A histidine in a surface loop, flanked by an aspartate, a phenylalanine and a proline, marks this site on a hydrolase from Bacillota. The binder is an antibody Fv. All structures and outcomes here are computed predictions, and none comes from an experiment.

Target: MNLYISDLHFGHKAVIDFEHRPFSGIDEMDAVLIQLWNSRVTKNDQVYILGDFAFHNKKPYSWYLKQLRGQKHLVIGNHDKKLLKDAEAMSYFVSVDNYLEVTDCQSRIILSHYPIAEWNNFHHGSYLIYGHIHNRTDEAYQYMKQFDRALNAGACINNYTPSSLNELVRNNQIFKKNN

Starting design: VH: DVQLQESGPSLVKPSQTLSLTCSVTGDPDTRFAWSWIRKFPGNRLEYMGYVNIRGSTNYNPSLKSRISITRDTSKNQYYLDLNSVTTEDTATYYCANNNFDYWGQGTLVTVSA VL: DIVLTQSPATLSVTPGNSVSLSCRASQSVSLMLHWYQQKSHESPRLLIKYASSRMSGIPSRFSGSGSGTDFTLSINSVETEDFGMYFCQQQRVGLITFGGGTKLEIK

Numbering is sequential along each chain. HC and LC mark the binder's heavy and light chains, and residues without either label are the target's. At the start, HC surrounds His20 and reaches the helical Asp17 and Phe18, while LC extends from Pro22 and Glu28 to the helix bearing Asn171 and Ile174.

## Trial 1

HC N99G/LC I96V scores far below the starting design. In CDR-H3, HC Asn99 rests against Pro22, Phe23 and Ser24, whereas glycine holds no lasting contact and may loosen the loop. LC Val96 gives up a marginal contact with His20. New hydrogen bonds form elsewhere, but the one from the LC Val93 backbone to Asn159 disappears.

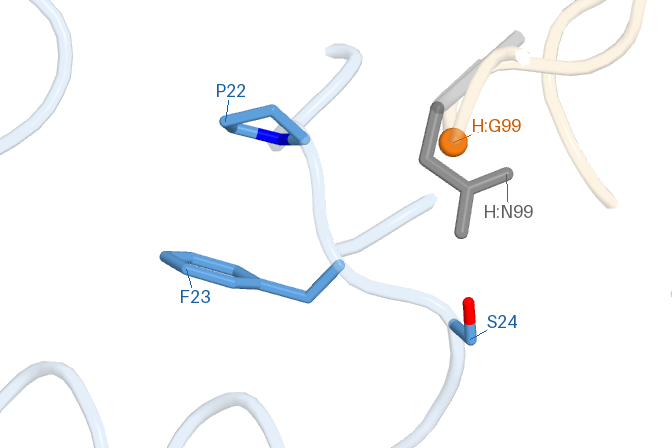
HC N99G beside Pro22, Phe23 and Ser24, with the old side chain in gray, the new in orange and target residues in blue. Here and below, any dashes link polar atoms that lie close in one sampled model; only those that persist from model to model count as bonds in the text.

## Trial 2

HC A33L/N99A is predicted to destabilize the complex severely relative to the starting design. HC Ala33, in CDR-H1, lies against His20 and hydrogen-bonds to Asp17 through its backbone. Leucine may crowd this spot, while alanine shortens the side chain facing Pro22 to Ser24. The variant cannot be placed reliably, so its contacts are unknown.

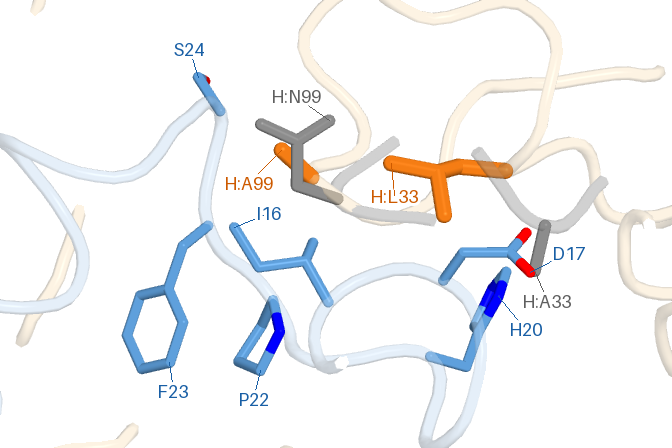
HC A33L/N99A with Ile16, Asp17, His20, Pro22, Phe23 and Ser24.

## Trial 3

HC I53S/N99A scores above the starting design and becomes the best design so far. In CDR-H2, HC Ile53 leans on Asp17 and Phe18. Serine gives up that packing, keeps the backbone hydrogen bond to Asp17 and adds a side-chain one, plausibly because a hydroxyl suits a carboxylate better than a hydrocarbon does. HC Ala99 retains clear contact only with Ser24. Neither substitution is isolated, but the presence of HC N99A here points to the leucine as the likelier problem in trial 2.

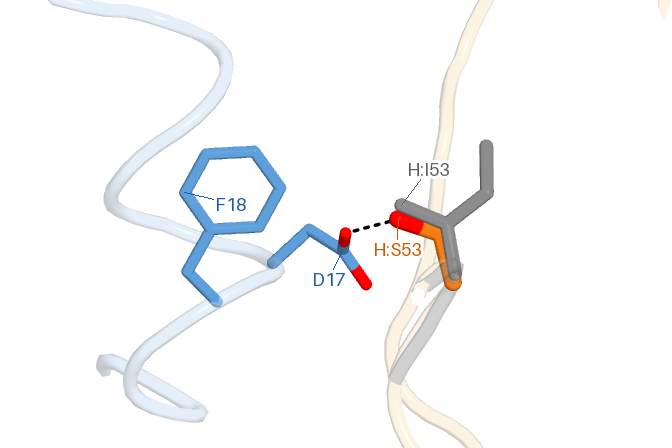
HC I53S next to Asp17 and Phe18.

## Trial 4

With HC N98M/LC Q91W, the design falls far below the best design so far. HC Asn98, in CDR-H3, contacts His20 and hydrogen-bonds to the backbone of Arg21 and Phe23, which a methionine side chain cannot reproduce. Tryptophan adds bulk in CDR-L3, where LC Gln91 skirts His20, Pro22 and Asn159. No dependable binding mode emerges, and either change could be responsible.

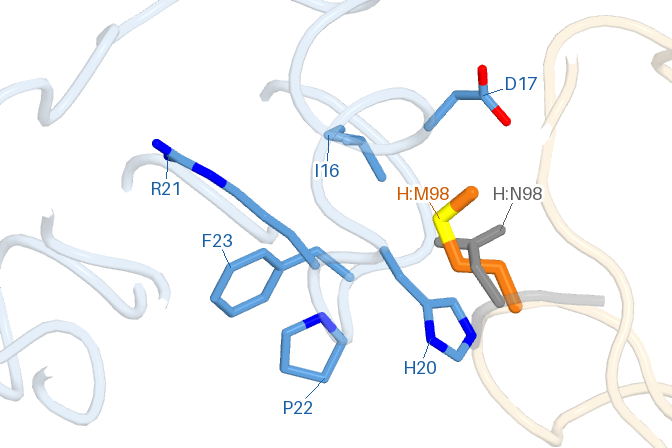
HC N98M among Ile16, Asp17, His20, Arg21, Pro22 and Phe23.

## Trial 5

HC N52S/LC L95Y is predicted to be strongly destabilizing. HC Asn52 lies against Asp17 and Phe18 and hydrogen-bonds to the Phe18 backbone. The shorter serine reaches only Asp17. LC Tyr95 meets Asn178 as leucine does, so the visible loss is at Phe18, although the tyrosine may also contribute.

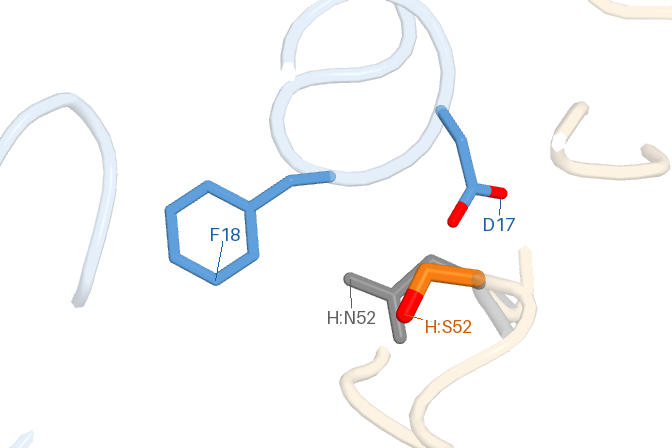
HC N52S alongside Asp17 and Phe18.

## Trial 6

HC R31F/S35K scores much lower than the best design so far. HC Arg31 only grazes Asp17, and phenylalanine finds no stable partner. HC Lys35 still touches His20 but lacks the serine's hydrogen bond. HC Asn98 gains a bond to His20, while those from HC Tyr50 to Asn135 and HC Asn52 to Phe18 are lost. This rearrangement suggests that a long, charged side chain fits poorly beside the histidine.

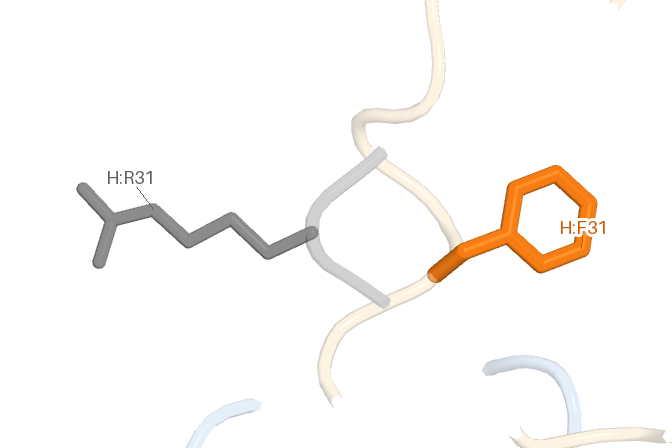
HC R31F, with the old binder overlaid on the new pose and no target residue near enough to be drawn.

## Trial 7

A large predicted destabilization follows HC S53A/LC M32G. HC Ala53 keeps the backbone bond to Asp17 but has no hydroxyl for the side-chain bond. In CDR-L1, glycine removes the contact of LC Met32 with Tyr160, and LC Tyr50 also loses its hold on Glu28. With losses on both chains, the cost cannot be assigned to one substitution.

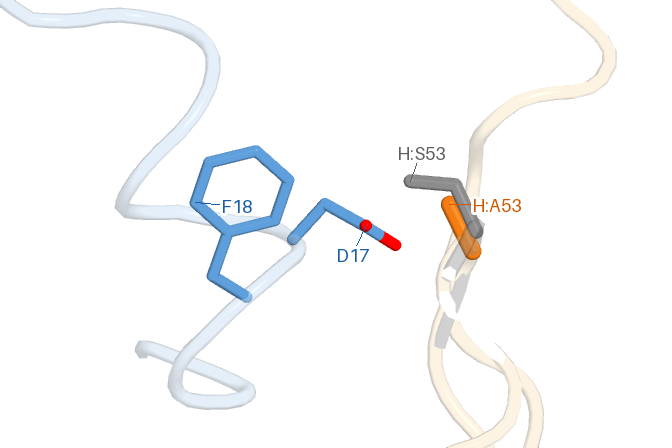
HC S53A near Asp17 and Phe18.

## Trial 8

HC D101I/LC Y50A scores well below the best design so far. LC Tyr50, in CDR-L2, spreads its ring across Phe23, Glu28 and Val32 and hydrogen-bonds to Glu28. Alanine merely brushes Gln35. HC Ile101 sits more firmly against Ser24 than aspartate does, but this probably cannot replace a side chain that serves both nonpolar and acidic neighbors.

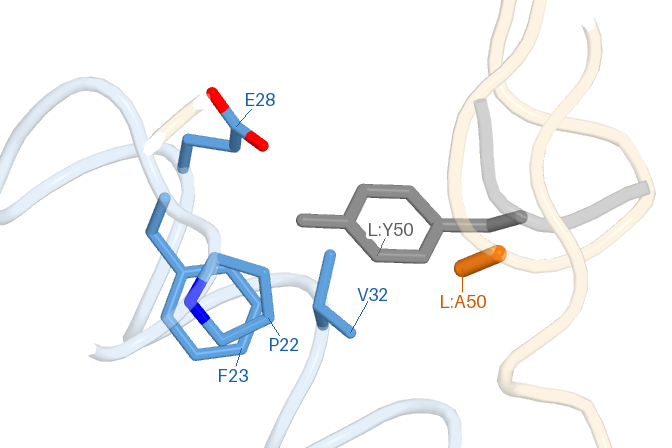
LC Y50A with Pro22, Phe23, Glu28 and Val32.

## Trial 9

The pair HC A33R/Y50H is predicted to destabilize the complex greatly. HC Arg33 contacts Ile16, Asp17 and His20 and hydrogen-bonds to the backbone of Ile16 and Arg21. However, HC Ser35 loses its bond to His20, and HC Asn52 shifts away from Phe18. HC His50 stays against His20 without the tyrosine's bond to Asn135. The arginine's new contacts seem to come at the expense of its neighbors.

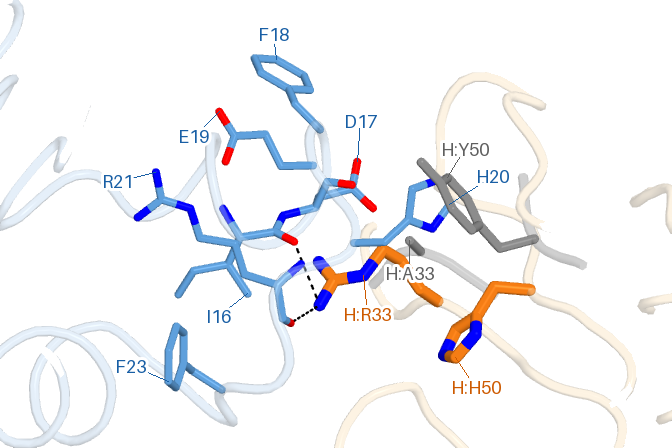
HC A33R/Y50H amid Ile16, Asp17, Phe18, Glu19, His20, Arg21 and Phe23.

## Trial 10

HC N98A/LC L31E lands far below the best design so far. Alanine removes the amide that bonds to the Arg21 and Phe23 backbone, and glutamate puts a charge where LC Leu31 meets the nonpolar Leu36. The predicted arrangement is too uncertain to read. As in trial 4, replacing HC Asn98 accompanies a large drop, again with a second substitution present.

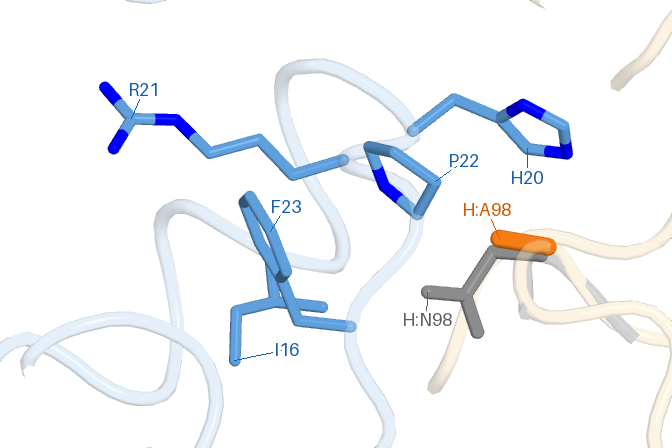
HC N98A with Ile16, His20, Arg21, Pro22 and Phe23.

## Trial 11

For HC S53A/D101P, the prediction is a much less stable complex. The hydroxyl facing Asp17 is again removed. HC Asp101 makes only glancing contact with Ser24, but proline could distort the base of CDR-H3. Without a trustworthy model of the complex, both explanations remain open.

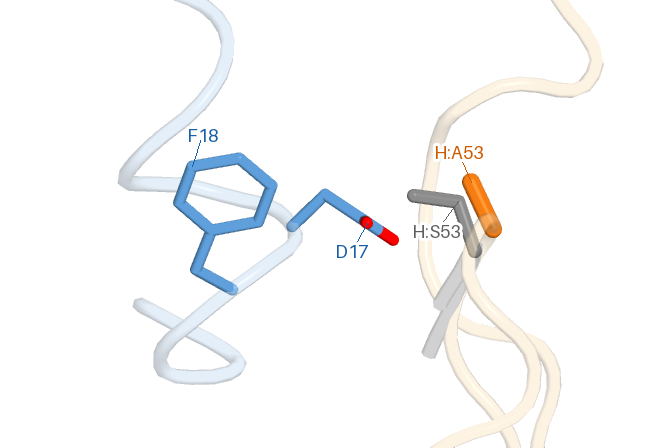
HC S53A shown with Asp17 and Phe18.

## Trial 12

HC A33S/LC S30T is predicted to stabilize the complex and is carried forward as the best design so far. HC Ser33 stays against His20 and now hydrogen-bonds to it, although the backbone bond to Asp17 is lost. Unlike leucine or arginine, serine adds little bulk, which may let it pair with the imidazole without crowding. LC Thr30 lightly touches Leu36, Asn159 and Thr161, and LC Leu31 gains contact with Gln35, so either chain may contribute.

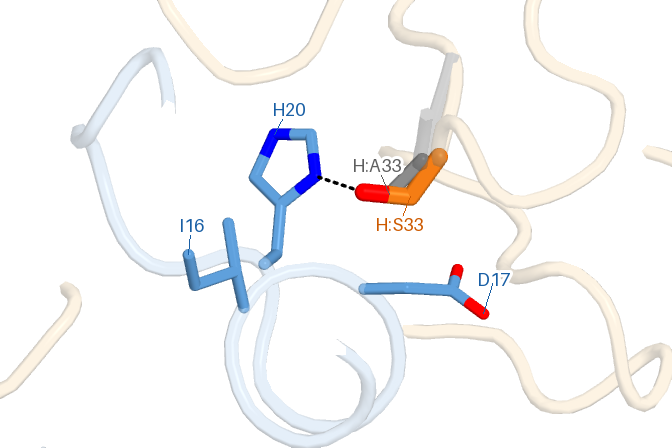
HC A33S beside Ile16, Asp17 and His20.

## Trial 13

HC A99F/LC L95V scores far below the new best design. HC Phe99 presses against Pro22, Phe23, Ser24 and Glu28, going well beyond the alanine's light contacts, and LC Val95 preserves the contact with Asn178. The contacts do not explain the drop, though the ring may be awkward against this partly polar surface.

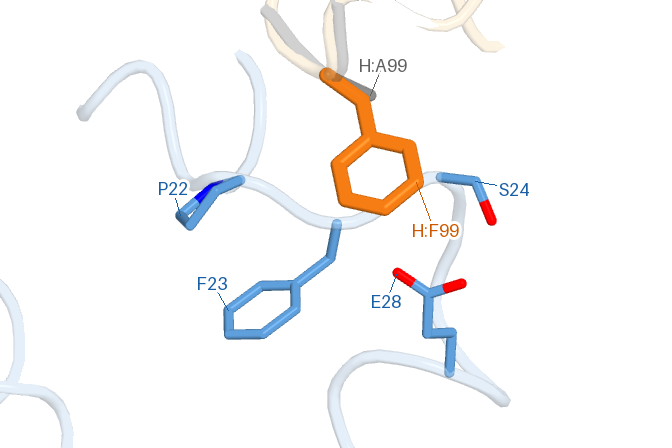
HC A99F with Pro22, Phe23, Ser24 and Glu28.

## Trial 14

HC F32G/LC Q91E scores above the best design so far and replaces it. HC Gly32 only skims Asp17, as the phenylalanine did by this stage. LC Glu91 rests on Pro22 like the similarly shaped glutamine. These unchanged contacts leave the gain unexplained.

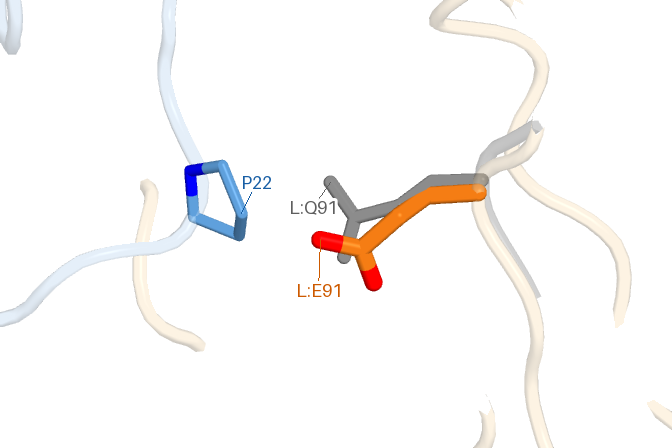
LC Q91E next to Pro22.

## The final design

The trial 14 design is the best overall. It carries HC F32G/A33S/I53S/N99A and LC S30T/Q91E, scores far above the starting design and has a confidently predicted interface.

Final design: VH: DVQLQESGPSLVKPSQTLSLTCSVTGDPDTRGSWSWIRKFPGNRLEYMGYVNSRGSTNYNPSLKSRISITRDTSKNQYYLDLNSVTTEDTATYYCANNAFDYWGQGTLVTVSA VL: DIVLTQSPATLSVTPGNSVSLSCRASQSVTLMLHWYQQKSHESPRLLIKYASSRMSGIPSRFSGSGSGTDFTLSINSVETEDFGMYFCQQERVGLITFGGGTKLEIK

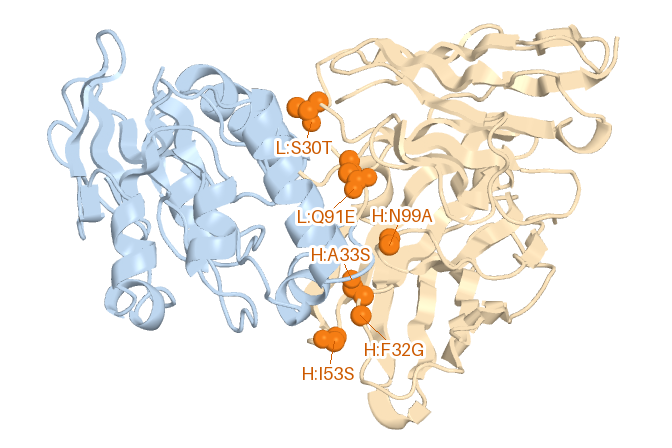
The whole final complex, with the target in pale blue, the binder in pale orange and side chains that differ from the start as orange spheres.

## What the target wants

Because every trial pairs substitutions, preferences at single positions are inferences. The predictions favor compact hydrogen-bonding side chains around the His20 loop: HC Ser33 and HC Ser35 for the histidine, HC Ser53 for Asp17, and HC Asn52 and HC Asn98 for the target's backbone. Tyrosine suits position 50 on both chains, linking His20 to Asn135 on HC and Phe23 and Val32 to Glu28 on LC.

Nonpolar LC Leu31, Met32, Val93 and Leu95 cover Leu36, Tyr160, Ile174 and Asn178, respectively. Salt bridges from HC Asp29 to Lys13 and LC Lys49 to Glu28 persist in the final design but are not tested by substitution.

The predictions disfavor long side chains at HC 33 and 35, glycine or phenylalanine at HC 99, and removal of the amides and hydroxyls that anchor the site. Added contact alone does not ensure a better predicted complex.